# A minibinder against an Oleidesulfovibrio FMN-binding protein

The binder covers a surface where hydrophobic side chains from the target's helices meet a more polar stretch of strands, bordered by loops carrying charged residues. The target is a pyridoxamine 5'-phosphate oxidase-related FMN-binding protein from Oleidesulfovibrio.

Target sequence: MHRHNRETTSPETIEAILSRATWCTVSMVTPQGTPYAVPLNYGHQGTTLYAHCALRGTKLDILRHNPRVWVTVVSNAVFYDGGPDAGACKAGTFFSSLMASGTAQIITAEDERLHAMQCLLQQFGIADRPLGDAMRVTTLIRIDLGDITTKERPAP

Starting design, a 71-residue minibinder: DEEERERERRARLVRFLFFSFKDDDDEGAERRLEALMPSFPDDPAAIERALAILDARIERLLRREERRRRQ

Here is the predicted structure of the unmutated complex.
Amino acid sequence: MHRHNRETTSPETIEAILSRATWCTVSMVTPQGTPYAVPLNYGHQGTTLYAHCALRGTKLDILRHNPRVWVTVVSNAVFYDGGPDAGACKAGTFFSSLMASGTAQIITAEDERLHAMQCLLQQFGIADRPLGDAMRVTTLIRIDLGDITTKERPAP
Amino acid sequence: DEEERERERRARLVRFLFFSFKDDDDEGAERRLEALMPSFPDDPAAIERALAILDARIERLLRREERRRRQ
């Protein structure tokens, strides 16, 4: 299949995909060498992602052991059936996607935690929401993306 | 209109907080939130009920963390 022509990785395409979505899939490798993946909300600044989660959990244990991750963002995914007269050849899934290697760090400095949360709130369009005590039960994670590829199949 | 945009912001806040704490052991709260979320476009009261559930969940997490620090 000739999908390689859709892997162009322009900064504009990367930013557009990252700006449209609000969550990503983060895949990681357990100490036993097996895959583990979870969906996480994210915010971003450039190609740095910020995620949040509870104070404890399996993903955090894995990341403390091995910070290497793979990140997938999918946006605009729709299925088009080609319509009643179009036949199967016109059906398909239309999407924008980003796939990247990354390195995850649990954020400990309070000023960086606040910045990460602001990026998350901006991503969700709720940047004016006071968080209060919820910060005390939230873990913030920085993910620095490395090699990024994108793939788009725009809807007709 | 501004009322609809504010409702949409509150619904996004619910989704934000729901995924923030999805890994805790509160399956009852998760089931209730999942049942309410499809109603959000047409039912502002469902959004407020969901926020109340999330507030209670955050309070339980804060109490649990406080107990842990005392040990």

The binder's first helix runs from the target's Gly125–Arg129 loop to the strands bearing Asn41 and His52. Its third helix lies along target Asp133–Val137 and reaches Leu55 and Arg56. Every structure and binding effect described here is a computed prediction, not a measurement.

Each mutant is made from the running best, initially the starting design, and compared with it. Edited residues always belong to the binder, and their contact partners to the target.

## 1. Ser20→Glu + Leu62→Trp + Glu65→Lys

Ser20 hydrogen-bonds to target His52 and, backbone to backbone, Ala54. Leu62 rests against Asp133, Arg136 and Val137, while Glu65 touches Leu55 and forms a salt bridge with Arg56.

Predicted binding is weaker. Glu20 bonds to His52 and Thr138 but loses Ala54, Trp62 keeps only Arg136, and Lys65 trades the salt bridge for a bond to the Arg136 backbone. Any of these losses could contribute.

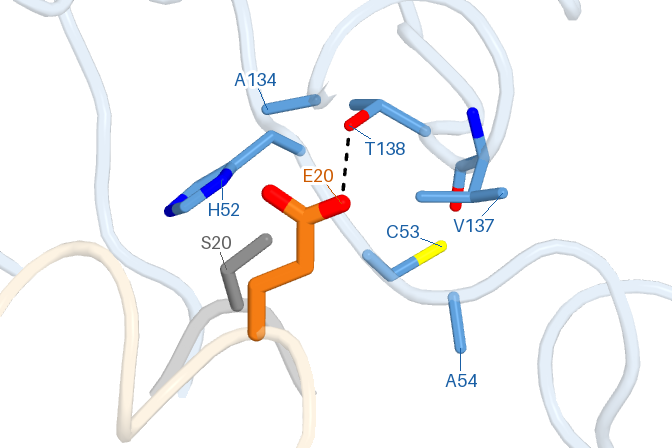
Ser20→Glu near target His52, Ala54 and Thr138, with the old side chain gray, the new one orange and target residues blue. In every panel, a dashed line is a polar contact in that particular model; the description keeps to bonds found in a majority of the models.

## 2. Phe16→Asn + Ser20→Lys + Phe21→Leu

Phe16 sits in a pocket of target His52, Met117, Leu120, Leu121, Phe124 and Ile126. Ser20 bonds to His52 and Ala54, and Phe21 lies against Ala54 and Val137.

Computed binding goes down sharply. The mutant cannot be placed reliably on the target, so its contacts are unknown. Polar asparagine plausibly suits the greasy pocket poorly, though the edits are not separated.

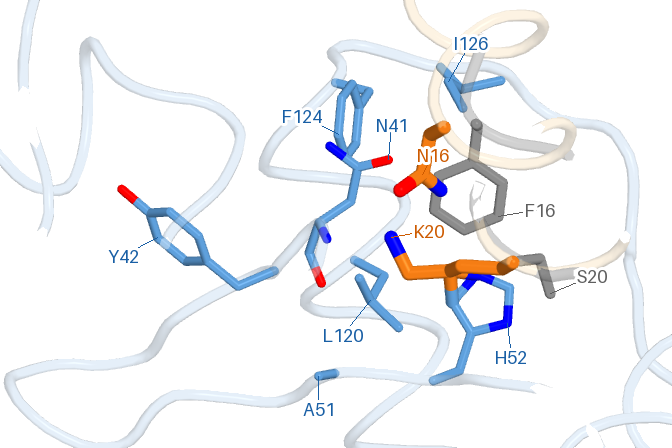
Phe16→Asn + Ser20→Lys, with target Asn41, His52 and Phe124.

## 3. Phe21→Pro

Phe21, late in the first helix, contacts target Ala54 and Val137. Proline here is predicted to diminish binding. It touches Cys53 and Lys59 instead, and binder Ser20 loses its backbone bond to Ala54. Proline probably distorts the helix end, besides giving up the contact with Val137.

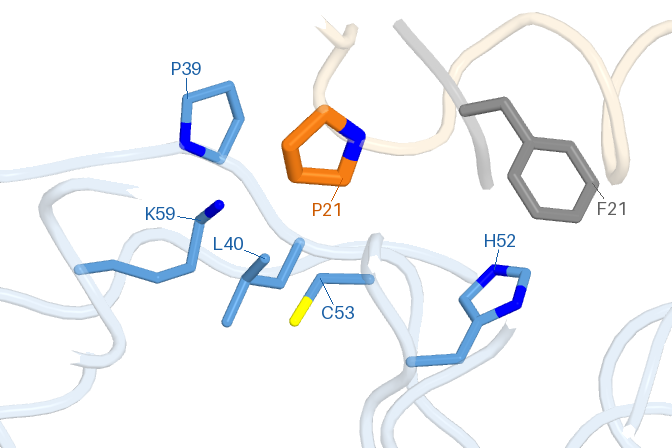
Phe21→Pro near target Cys53 and Lys59, with the old binder laid onto the new pose.

## 4. Glu65→Thr

In the third helix, Glu65 leans on target Leu55 and pairs with Arg56. The mutant is expected to be a weaker binder. Threonine only grazes Leu55 and cannot form the salt bridge, suggesting that glutamate's reach, its charge or both are useful.

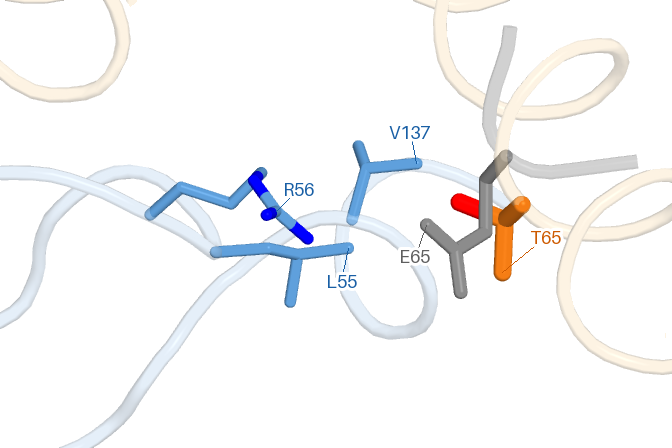
Glu65→Thr beside target Leu55, Arg56 and Val137.

## 5. Arg9→Lys + Asp24→Ser + Arg49→Glu

Arg9 brushes target Gly125 and Ile126. Asp24, in a loop, and Arg49, in the third helix, have no lasting target contact.

Predicted binding is stronger, and this mutant becomes the running best. Lys9 forms a salt bridge with Asp128, although binder Ser20 loses its bond to Ala54 and binder Asp23 its pairing with target Lys59. The new bridge may explain the gain, but the other edits could act indirectly.

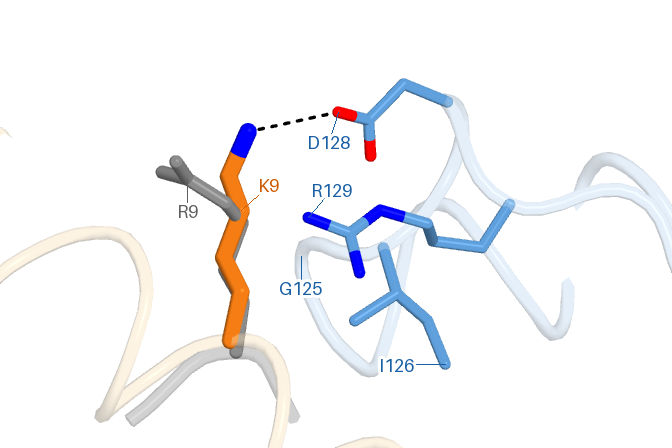
Arg9→Lys beside target Gly125, Ile126, Asp128 and Arg129.

## 6. Glu6→Ala + Leu62→Ser + Glu65→Asp

Glu6 and Glu65 pair with target Arg129 and Arg56 respectively, and Leu62 covers Asp133, Arg136 and Val137.

These edits are predicted to diminish binding greatly. Both salt bridges disappear, and Ser62 touches only Asp133. Losing charge pairing and hydrophobic cover together probably accounts for the drop.

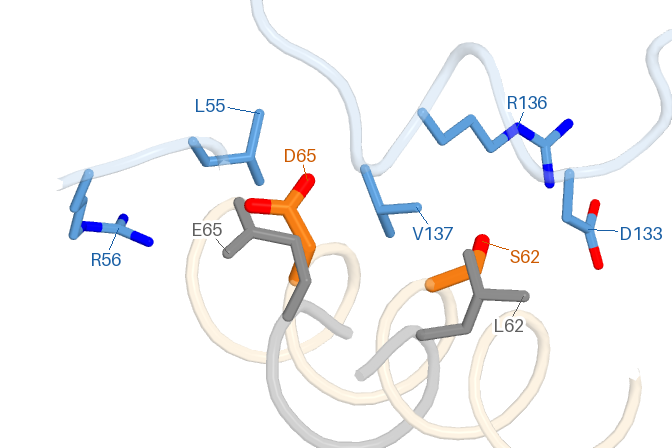
Leu62→Ser + Glu65→Asp, with target Arg56, Asp133 and Val137.

## 7. Lys9→Asn + Leu17→Gly + Glu65→Gln

Lys9 pairs with target Asp128, Leu17 skims Leu131, and Glu65 pairs with Arg56.

The result is expected to be a much weaker binder. The neutral amides form neither salt bridge, and binder Arg12, Leu13 and Phe16 each lose some of their earlier contacts. Gly17 has no stable partner and may also loosen the first helix.

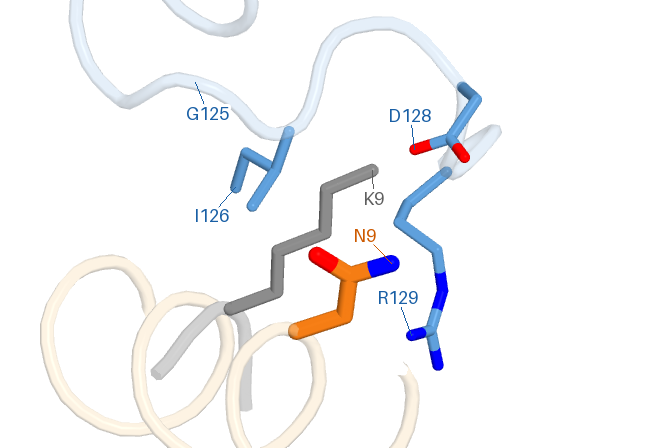
Lys9→Asn beside target Ile126, Asp128 and Arg129.

## 8. Arg10→Gly + Phe16→Tyr + Glu65→Asp

Arg10 sits near the like charge of target Arg129. Phe16 fills the pocket, which in the running best includes Leu131, and makes a backbone hydrogen bond to Asn41. Glu65 pairs with Arg56.

Computed binding goes down steeply. Tyr16 bonds to His52 but loses Asn41, Met117, Leu120 and Leu131, while Asp65 keeps the salt bridge this time. Poorer pocket fit and a helix-weakening glycine are both plausible causes.

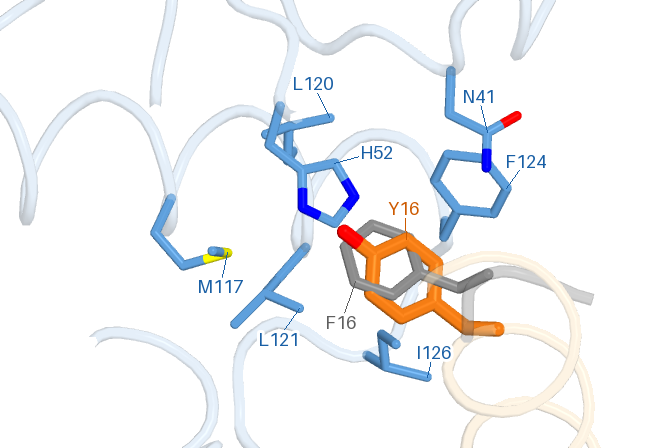
Phe16→Tyr among target His52, Leu121, Phe124 and Ile126.

## 9. Phe21→His

Phe21 now rests on target Val137. With histidine, predicted binding is about the same, and the edit is not kept. His21 retains Val137 and hydrogen-bonds to Thr138, while binder Ser20 swaps its His52 bond for one to Ala54. A more polar ring apparently serves equally well here.

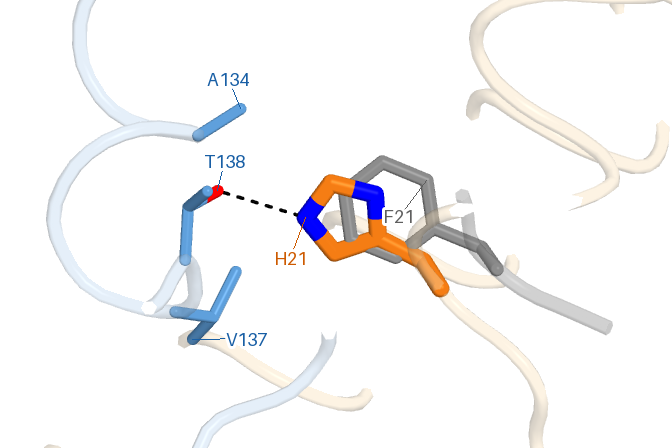
Phe21→His near target Ala134, Val137 and Thr138.

## 10. Ser20→Ala

Ser20 hydrogen-bonds to target His52. Removing its hydroxyl is predicted to boost binding, and the edit is carried forward. Ala20 nestles against His52, the backbone bond to Ala54 returns, and binder Phe21 regains Ala54 too. A small, helix-favoring side chain probably lets this turn sit more snugly.

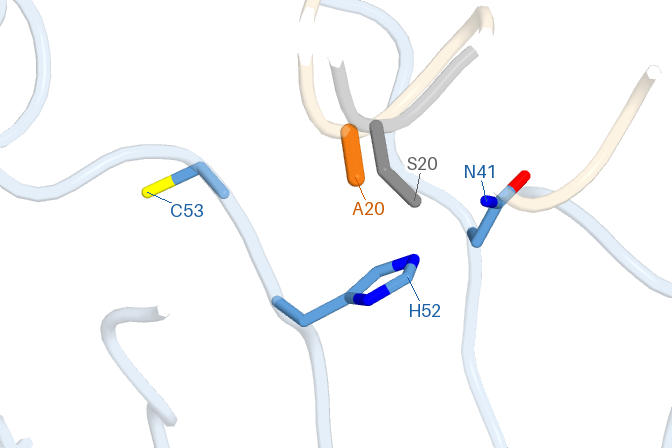
Ser20→Ala beside target Asn41, His52 and Cys53.

## 11. Leu13→Phe + Phe19→Tyr + Glu65→Gln

Leu13 contacts target Ile126, Phe19 lies on Pro39 and Asn41, and Glu65 pairs with Arg56.

Computed binding goes down. Phe13 adds contact with Arg129 and Gln65 with Val137, but the salt bridge is gone and Tyr19 only skims Asn41. The losses seem to outweigh the additions.

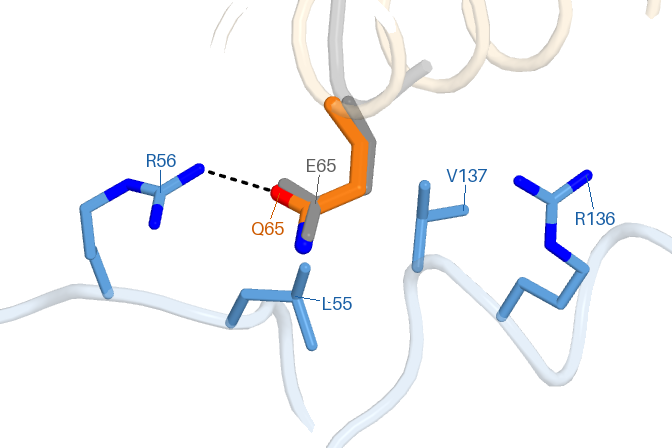
Glu65→Gln near target Leu55, Arg56 and Val137.

## 12. Phe16→Leu

Phe16 spans the pocket from target His52 to Leu131. Leucine leaves predicted binding essentially unchanged, so the running best keeps phenylalanine. Leu16 touches Asn41, His52 and Phe124, with backbone bonds to the first two, while binder Lys9 and Arg12 settle against Ile126. These gains may offset the reduced filling of the pocket.

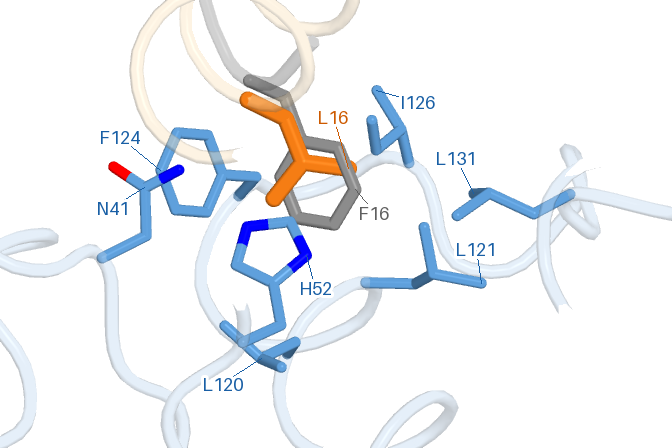
Phe16→Leu among target Asn41, His52 and Phe124.

## 13. Lys9→Leu + Ala20→Lys + Phe21→Met

Lys9 pairs with target Asp128, Ala20 sits against His52 and bonds to Ala54, and Phe21 contacts Ala54 and Val137.

Predicted binding is far weaker. Leu9 touches Arg129 but cannot form a salt bridge. Lys20 stretches to Cys53 and Thr138 without the Ala54 bond, and Met21 finds no lasting partner. Crowding at position 20 may compound the other losses.

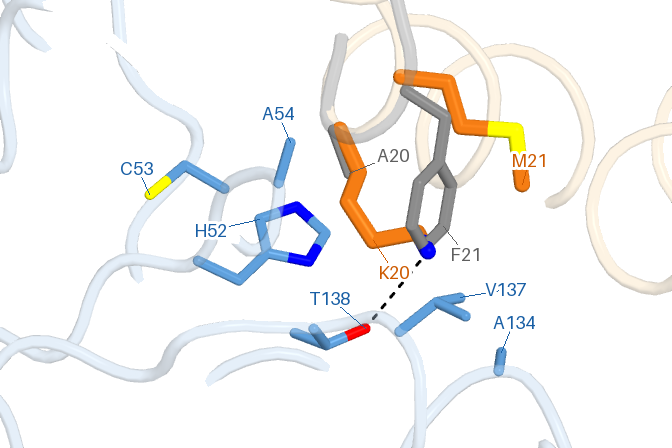
Ala20→Lys + Phe21→Met, with target His52, Ala54 and Val137.

## 14. Phe16→Gln

Phe16 lies among the target's nonpolar Met117, Leu120, Leu121 and Phe124. This single edit is predicted to diminish binding severely, and no dependable bound structure emerges. Since leucine is tolerated, the likely problem is burying a polar amide rather than losing the ring.

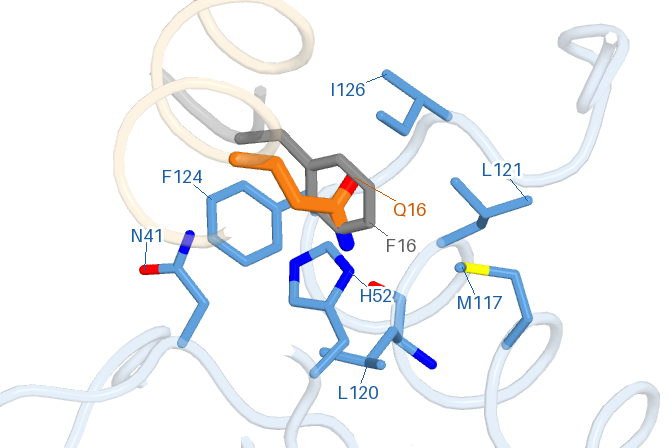
Phe16→Gln, with target Met117, Leu120, Leu121 and Phe124.

## 15. Phe16→Tyr

This edit adds only a hydroxyl to the ring that contacts target His52, Met117 and their pocket neighbors. The mutant is expected to be a weaker binder. Tyr16 bonds to His52 and keeps most pocket contacts but loses Met117, and binder Ala20 and Phe21 both let go of Ala54. Accommodating the hydroxyl probably shifts the helix.

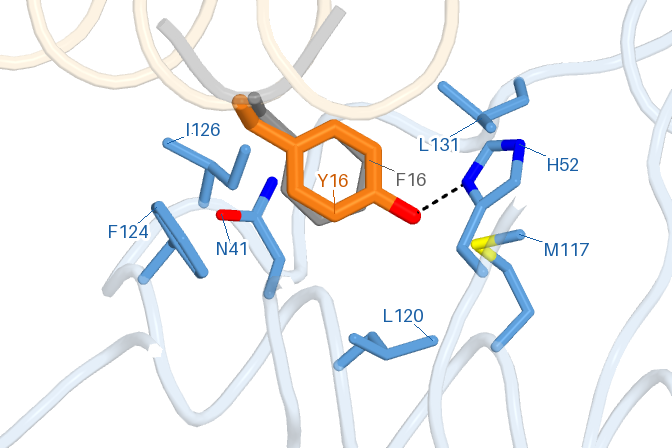
Phe16→Tyr among target Asn41, His52, Met117 and Leu131.

## 16. Phe19→Glu + Ala20→Val + Phe40→Leu

Phe19 covers target Pro39 and Asn41, and Ala20 meets His52 and Ala54. Phe40, in a binder loop, has no regular target contact.

Computed binding holds about level, and none of the edits is kept. Glu19 retains only Asn41, Val20 touches His52 and Cys53 but loses the Ala54 bond, and Leu40 gains no partner. The contacts do not explain why the losses cost so little.

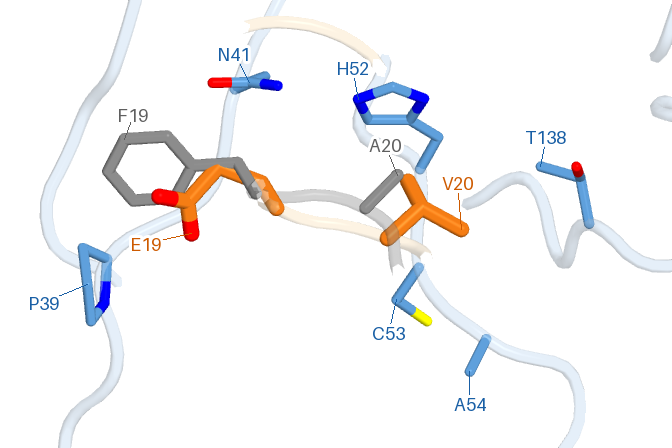
Phe19→Glu + Ala20→Val, with target Pro39, Asn41, His52 and Cys53.

## 17. Phe19→Leu

Phe19 lies over the target strand bearing Pro39 and Asn41. With leucine, computed binding goes up, and the edit is kept. Leu19 holds both contacts and adds target Leu40, suggesting that a branched side chain fits this strand better than a flat ring.

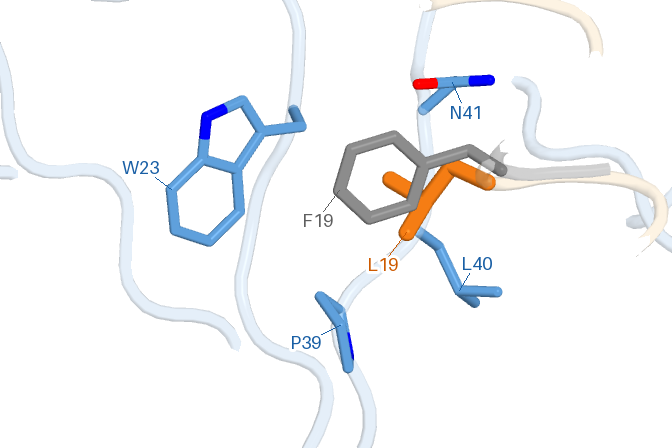
Phe19→Leu beside target Trp23, Pro39, Leu40 and Asn41.

## The final design

The overall best is mutant 17, which carries Arg9→Lys + Phe19→Leu + Ser20→Ala + Asp24→Ser + Arg49→Glu. Its predicted binding is far stronger than the starting design's, and its interface is modelled with confidence.

Final sequence: DEEEREREKRARLVRFLFLAFKDSDDEGAERRLEALMPSFPDDPAAIEEALAILDARIERLLRREERRRRQ

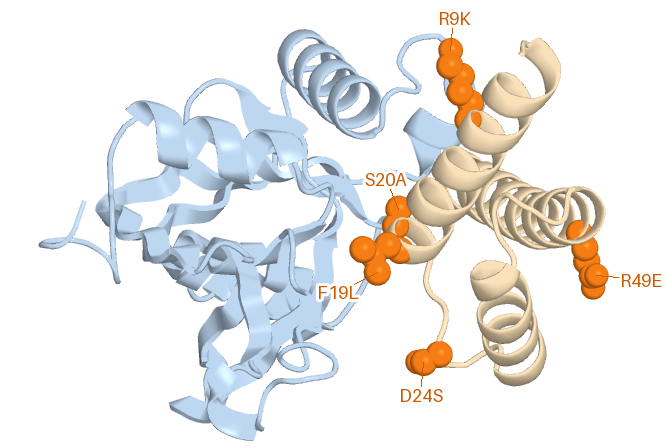
The final complex, with the target pale blue, the binder pale orange and side chains that differ from the start as orange spheres.

## What this target wants from a binder

The predictions favor a nonpolar core on the binder's first helix. Position 16 takes phenylalanine or leucine in the pocket by target Phe124. Leucine suits position 19, small alanine suits 20, and a phenylalanine or histidine ring at 21 reaches target Val137.

Around this core, they favor Glu65 paired with target Arg56. The best design also pairs Lys9 with target Asp128 and Glu6 with Arg129, bonds Arg12 to the target backbone, and lays Ile58, Leu61 and Leu62 along target Asp133–Val137, although no mutant isolates these contributions.

The predictions argue against glutamine or tyrosine at 16, proline at 21 and threonine at 65. With less certainty, because the edits come in combinations, they also disfavor long charged side chains at 20, glycine in the first helix and replacing Leu62.